Interviewer: The target is a YtzH-like protein from Bacillales, possibly a single domain of it.

Target sequence: MPLNEQHQLTILQDILKNHQVDCCGTVSECQQLERLIQSLIGNQQVDEQMKNTLMDVYNYSLNAQNSKNMDDHINQHQDRLSMWIDDLNNYNMT

Starting minibinder: SRKIKLRRLLEAIEDLIEYVKEDDEEGFVLVFHLARALLPEFKEYWREIYKAWREGKEEALKTLRETREDVIKKLAQ

Predicted complex (target, then binder):
């Protein structure tokens, strides 16, 4: 199903906020993060700072889904999740 | 505007039920996170749905169907 770029960013942000607030997630969410980031970097004109943030989130999602305890992994990244969410919000400011 | 948001919530819940029945995890994740982002005022429903989704297919369907009934009741008021 095709998603426009605004929907892709919206879903990406909501998944990260879900990990931050509820301190839990799923392998399917991490796989979706990877797909969304690949689409955004490949098909979007994003500035260098946004590319860096997206690559950090991409590595986070790989490590989370390969971890023995995903909830512990998410809890260990709370500071980074907060920083990434702030970065993404600033990028989407009107 | 309240009835419009409840109708949109109902549509999302019906989509989520179908994705769970079809074992379509990708579809569930896309619709759930988009719908929650666009309808944040229903946070208690989203919280219970997400918790049930993590528990398994039967629990997800039970919670989604209960939520659907609650929303239908609110639309009838």
């Amino acid at each position: 199903m095709p998603l426009n770029e605004q929907h892709q960013l919206t879903i990406l942000q909501d998944i990260l906020k879900n990990h931050q607030v509820d301190c839990c997630g799923t392998v399917s969410e991490c796989q979706q993060l990877e797909r969304l980031i690949q689409s955004l970097i490949g098909n979007q004109q994003v500035d260098e700072q946004m590319k860096n943030t997206l690559m950090d989130v991409y590595n986070y999602s790989l490590n989370a889904q390969n971890s023995k305890n995903m909830d512990d992994h998410i809890n260990q990244h709370q500071d980074r999740l907060s920083m990434w969410i702030d970065d993404l919000n600033n990028y989407n400011m009107t | 505007s309240r009835k419009i948001k409840l109708r949109r919530l109902l549509e999302a819940i019906e989509d989520l039920i179908e994705y769970v029945k079809e074992d379509d995890e990708e579809g569930f994740v896309l619709v759930f996170h988009l719908a929650r982002a666009l309808l944040p005022e229903f946070k208690e429903y989203w919280r219970e749905i997400y918790k049930a989704w993590r528990e398994g297919k039967e629990e997800a369907l039970k919670t989604l169907r209960e939520t659907r009934e609650d929303v239908i009741k609110k639309l009838a008021q």

Designer: All structures and binding effects here are inferred by computation, not observed.

Interviewer: The first trial is E26Y+Y50T. The binder's Glu26 forms a salt bridge with target Arg35, and its Tyr50 hydrogen-bonds to target Asn18 and Glu29. Would this variant outcompete the starting design, our baseline?

Designer: No, it is predicted to lose, and has no reliable docked position. Removing a charge pair and shortening a hydrogen-bonding side chain could each hurt, but this trial cannot separate them.

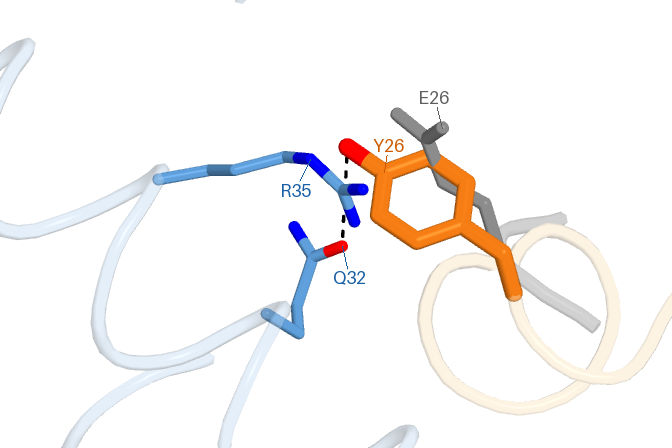
E26Y near target Gln32 and Arg35, with the old side chain gray, the new one orange and target residues blue. Only one of the repeated predictions is pictured each time, with dashes for its possible hydrogen bonds; the text goes by what most predictions agree on, which may be fewer bonds.

Interviewer: The binder's Ala35, in helix 2, has no steady target contact. Does binding rise after A35G?

Designer: No, predicted binding stays flat. Glycine makes no contact either, and its usual cost to helix stability does not show.

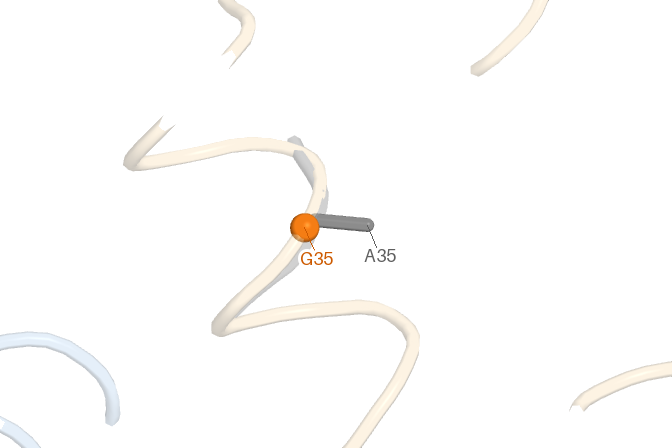
A35G, with no target residue close enough to draw.

Interviewer: Arg36, next along the binder, forms a salt bridge with target Asp14 and hydrogen-bonds to its backbone and to Asn18. Does R36Y strengthen the hold?

Designer: No, predicted binding weakens, and the placement becomes uncertain. Tyrosine's large, rigid ring probably cannot present its hydroxyl where Asp14 needs a partner.

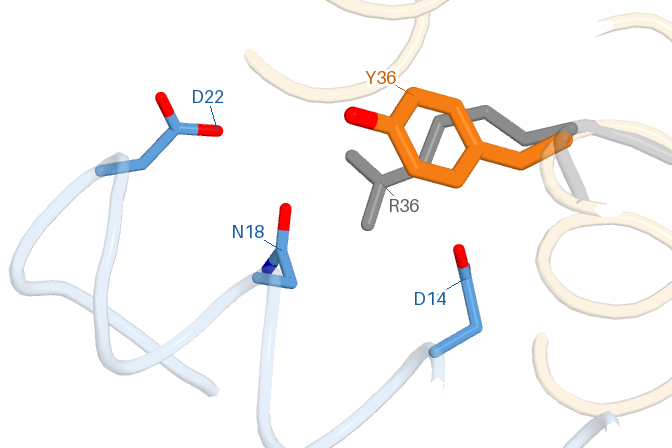
R36Y laid onto the earlier design's pose, beside target Asp14, Asn18 and Asp22.

Interviewer: In R8E+L30I, the binder's Arg8 has no steady contact, while its Leu30 packs against target Leu3, Ile11 and Gln32. Would this beat the baseline?

Designer: Yes, it is predicted to, and both substitutions carry forward. Glu8 stays off the interface, and Ile30 keeps Leu3 and Gln32 but loses Ile11. Isoleucine's branching may suit this largely nonpolar patch, though the contacts don't explain the gain or say which change supplies it.

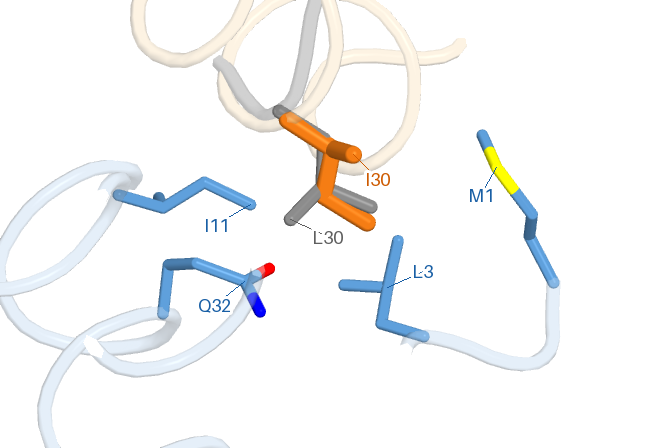
L30I among target Met1, Leu3, Ile11 and Gln32.

Interviewer: The binder's Lys43, in helix 3, makes no lasting target contact. Does binding rise with K43P?

Designer: No, the prediction is level. Proline also stays clear of the target, and is probably tolerated because it sits near the start of the helix.

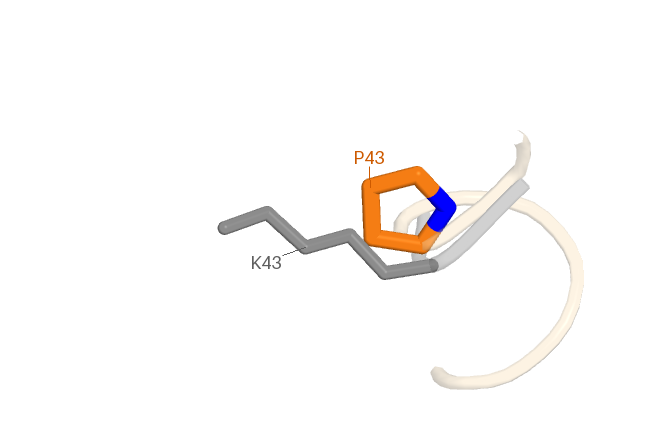
K43P, with no target residue within drawing range.

Interviewer: The binder's His33 hydrogen-bonds to target Asp14 and Glu29 and rests against Ile15 and Asn18. Does H33D tighten the grip?

Designer: No, predicted binding is far weaker, with no dependable pose. Aspartate likely puts a negative charge between two acids where histidine could donate hydrogen bonds.

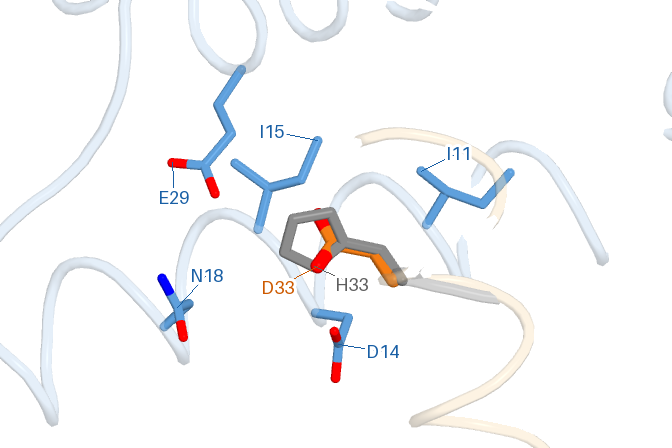
H33D laid onto the earlier design's pose, among target Ile11, Asp14, Ile15, Asn18 and Glu29.

Interviewer: Trp53, in the binder's helix 3, leans on target Thr26. Would the W53I variant outcompete the baseline?

Designer: Yes, the prediction favors it, so it becomes the baseline. Ile53 has no steady target contact, so no new interaction explains this. Removing the bulky ring may let neighboring residues settle better.

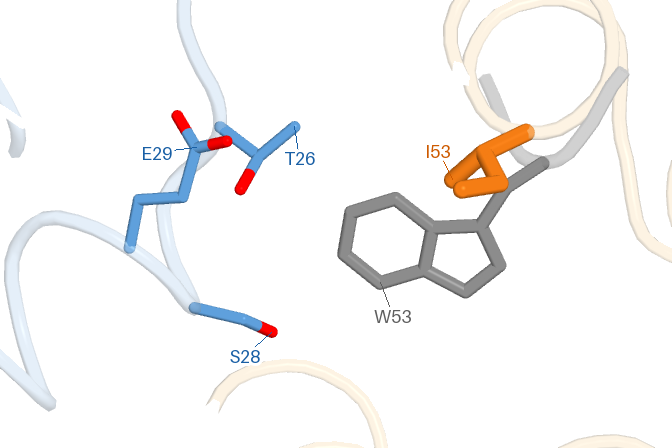
W53I near target Thr26, Ser28 and Glu29.

Interviewer: Glu41 lies in a binder loop, without steady target contact. Does E41D raise binding?

Designer: No, computed binding is about the same. Aspartate keeps the charge and likewise sits off the interface.

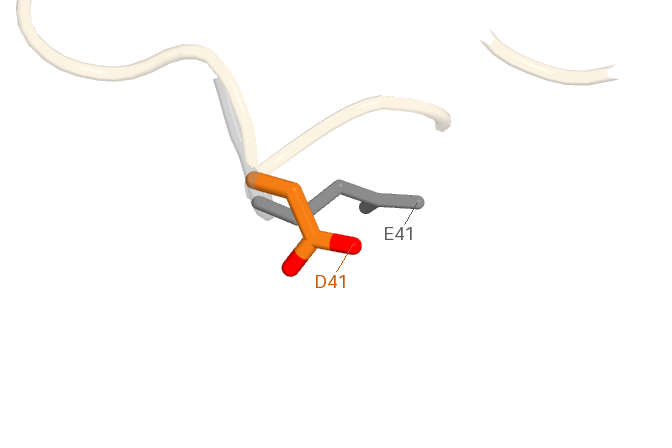
E41D, with no target residue near enough to show.

Interviewer: The binder's Arg54 now packs against target Cys24, hydrogen-bonds to the Gly25 backbone and forms a salt bridge with Asp71. Does R54D strengthen binding?

Designer: No, it is predicted to weaken greatly, and no trustworthy complex emerges. Aspartate is probably too short to reach that loop, and may repel Asp71.

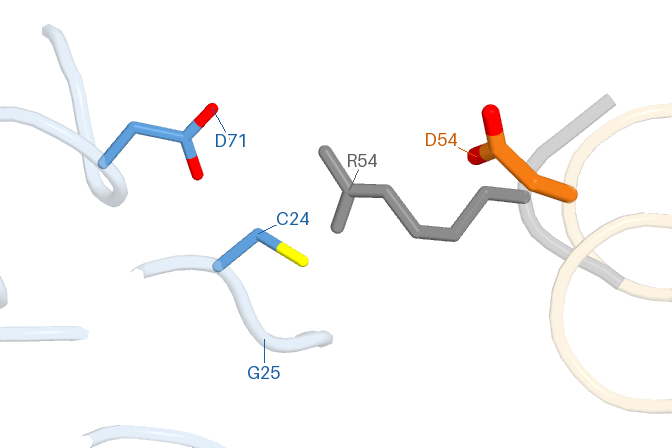
R54D beside target Cys24, Gly25 and Asp71.

Interviewer: The binder's Tyr50 both packs against and hydrogen-bonds to target Asn18 and Glu29. Would Y50N beat the baseline?

Designer: No, it is predicted to lose badly. Asn50 hydrogen-bonds to target Asn18 and Asp22 but gives up Glu29. The binder's His33 also loses Glu29, and its Arg54 loses the Gly25 bond. Tyrosine's ring and reach seem to support the surrounding network.

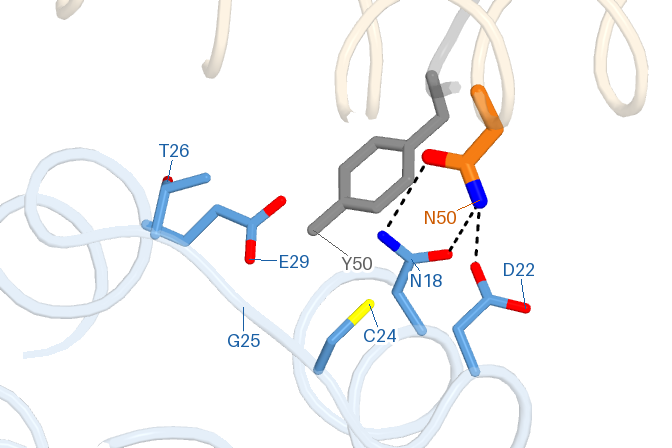
Y50N with target Asn18, Asp22, Cys24, Gly25, Thr26 and Glu29.

Interviewer: Take L34I+Y50N. The binder's Leu34 nestles against target His7, Thr10 and Ile11, while its Tyr50 engages Asn18 and Glu29. Does binding rise?

Designer: No, predicted binding falls steeply, and the docking is unresolved. Y50N alone already does great harm, so this says little about Ile34, except that it offers no rescue.

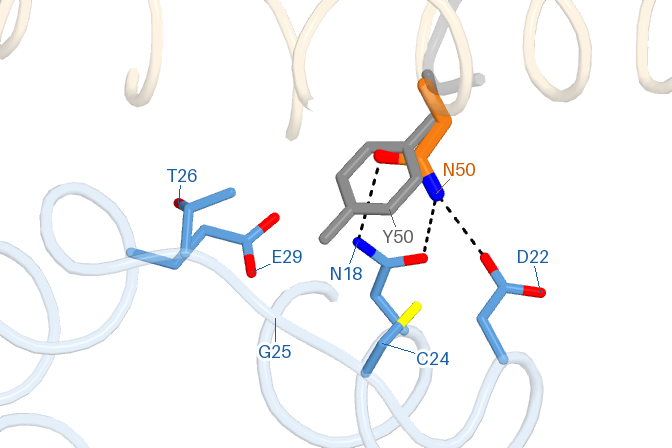
Y50N from this pair, near target Asn18, Asp22, Cys24, Gly25, Thr26 and Glu29.

Interviewer: Lys5, in the binder's helix 1, has no regular target contact. Does K5E strengthen the hold?

Designer: No, predicted binding stays roughly where it is. Glu5 makes no contact either, so the reversed charge is probably too remote to matter.

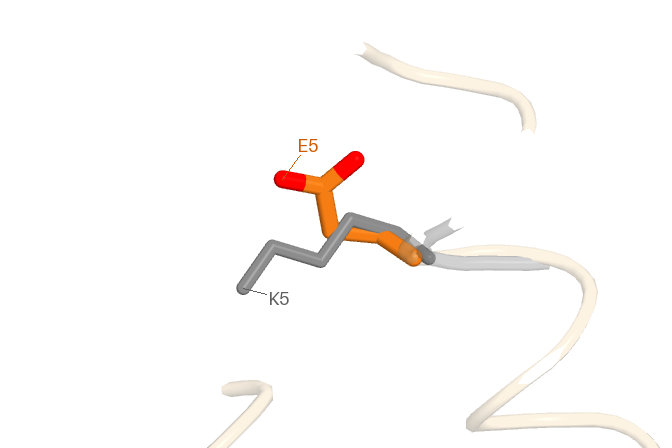
K5E, with no target residue close enough to appear.

Interviewer: Back to the binder's Arg36, which bonds to target Asp14 and Asn18. Would R36I outcompete the baseline?

Designer: No, it is expected to fall far behind, and cannot be placed with confidence. Isoleucine's hydrocarbon side chain offers these polar residues neither charge nor hydrogen bonds, which likely explains the loss.

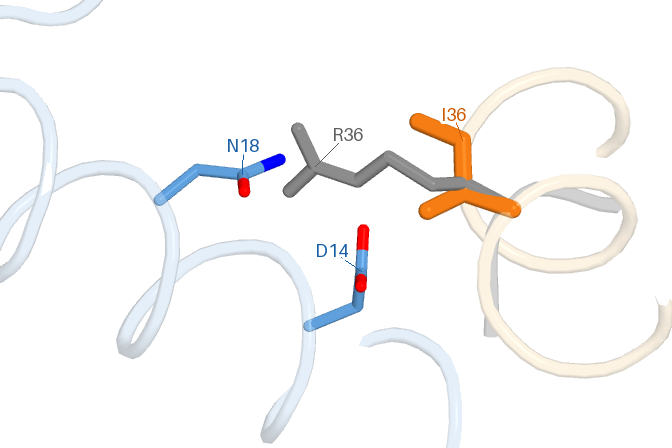
R36I next to target Asp14 and Asn18.

Interviewer: E26M+Y50K changes the binder's partner for target Arg35 and its tyrosine against target Asn18 and Glu29. Does binding rise?

Designer: No, it drops sharply in the prediction, without a settled pose. Methionine cannot form the salt bridge, and lysine lacks the ring. Losing Tyr50 might be enough, but neither substitution is isolated here.

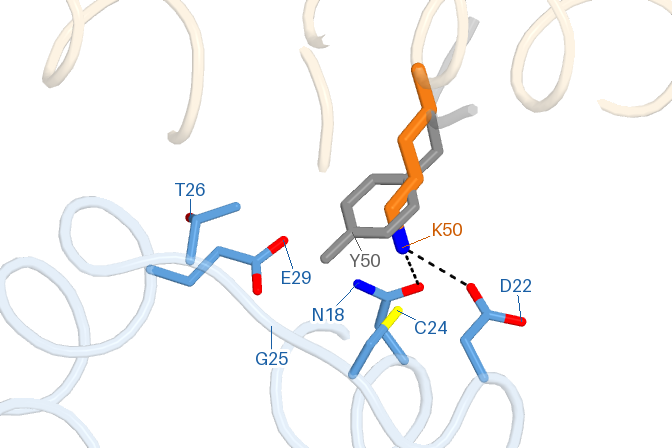
Y50K among target Asn18, Asp22, Cys24, Gly25, Thr26 and Glu29.

Interviewer: In E26Q+R54K, the binder's Glu26 starts out paired with target Arg35, and its Arg54 with target Cys24, Gly25 and Asp71. Does this strengthen binding?

Designer: No, modelled binding is roughly unchanged, so the baseline stays. Gln26 hydrogen-bonds to target Gln31, Arg35 and the Ser28 backbone, while Lys54 keeps only the Cys24 packing. Neither salt bridge appears essential, though the new hydrogen bonds may be offsetting a loss.

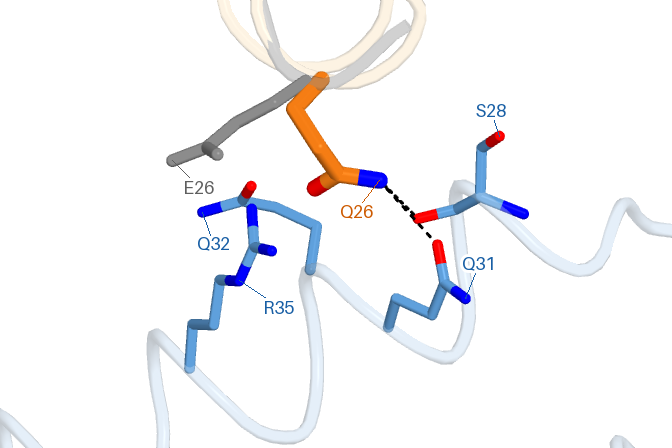
E26Q with target Ser28, Gln31, Gln32 and Arg35.

Interviewer: Consider H33F+L34F. The binder's His33 bonds to target Asp14 and Glu29, and its Leu34 contacts target His7, Thr10 and Ile11. Would this variant beat the baseline?

Designer: No, it is predicted to lose heavily, with no convincing binding position. Phe33 cannot supply histidine's hydrogen bonds, and Phe34 may crowd the target's helix. Either could be responsible.

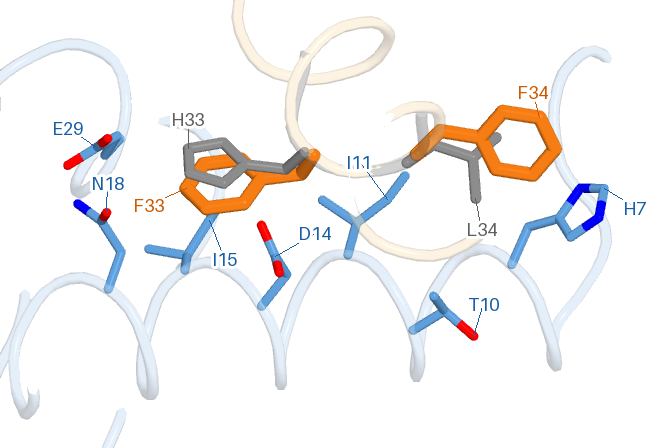
H33F+L34F laid onto the earlier design's pose, against target His7, Thr10, Ile11, Asp14, Ile15, Asn18 and Glu29.

Interviewer: E8R restores the binder's original arginine, where Glu8 has no steady contact. Does binding rise?

Designer: No, the prediction stays flat, and Glu8 is kept. Arg8 still stays off the target. This suggests that L30I supplies the earlier gain from R8E+L30I.

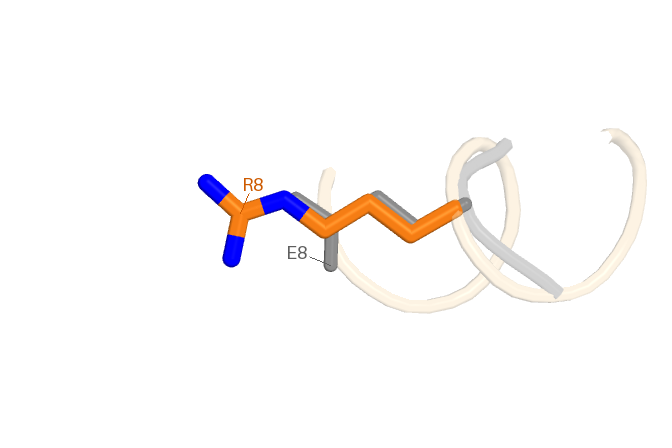
E8R, with no target residue in drawing range.

Interviewer: The binder's Arg36 still holds target Asp14, by side chain and backbone, and Asn18. Does R36H strengthen binding?

Designer: Yes, predicted binding strengthens, and the substitution is kept. His36 hydrogen-bonds to and packs against Asp14. The salt bridge and Asn18 contacts go, as does the bond from binder Tyr50 to Asn18, so the contacts alone don't explain the gain. A compact hydrogen-bond donor may suit Asp14 better than flexible arginine, bulky tyrosine or nonpolar isoleucine.

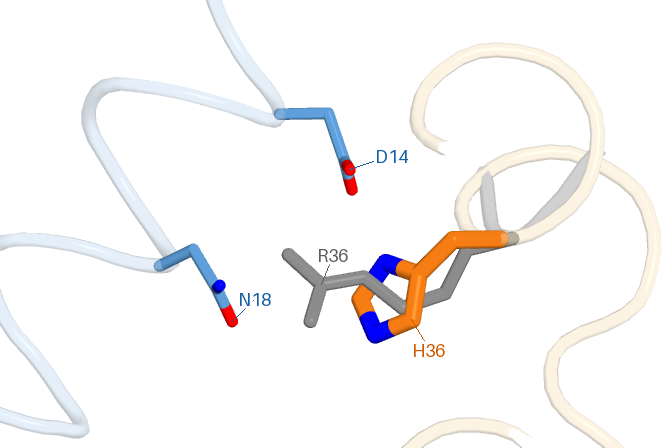
R36H beside target Asp14 and Asn18.

Interviewer: Which design comes out best overall?

Designer: The one carrying R8E+L30I+R36H+W53I. It is predicted to bind far better than the start, with a confidently modelled interface.

Final sequence: SRKIKLRELLEAIEDLIEYVKEDDEEGFVIVFHLAHALLPEFKEYWREIYKAIREGKEEALKTLRETREDVIKKLAQ

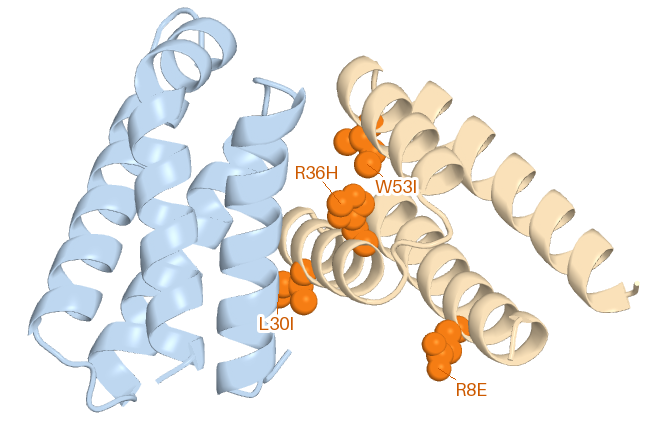
The final complex, with the target pale blue, the binder pale orange and side chains that differ from the start as orange spheres.

Interviewer: What does this target want from a binder?

Designer: The predictions favor hydrogen-bond donors facing its acids: binder His33 between target Asp14 and Glu29, His36 against Asp14, and Tyr50 reaching Glu29. Beside them, they favor aliphatic packing, with binder Ile30 on target Met1, Leu3 and Gln32, and Leu34 on His7, Thr10 and Ile11, although Leu34 is never varied alone.

At the edges, binder position 26 suits glutamate or glutamine facing target Arg35. Position 54 suits a long, positive side chain by target Cys24, with lysine tested only alongside Gln26. At 53, isoleucine is preferred to tryptophan. Binder Glu25, Val29 and Ala37 also touch the target but are untested, while the changes tried at 5, 8, 35, 41 and 43 matter little.

The predictions argue against aspartate at binder positions 33 or 54, tyrosine or isoleucine at 36, and giving up Tyr50.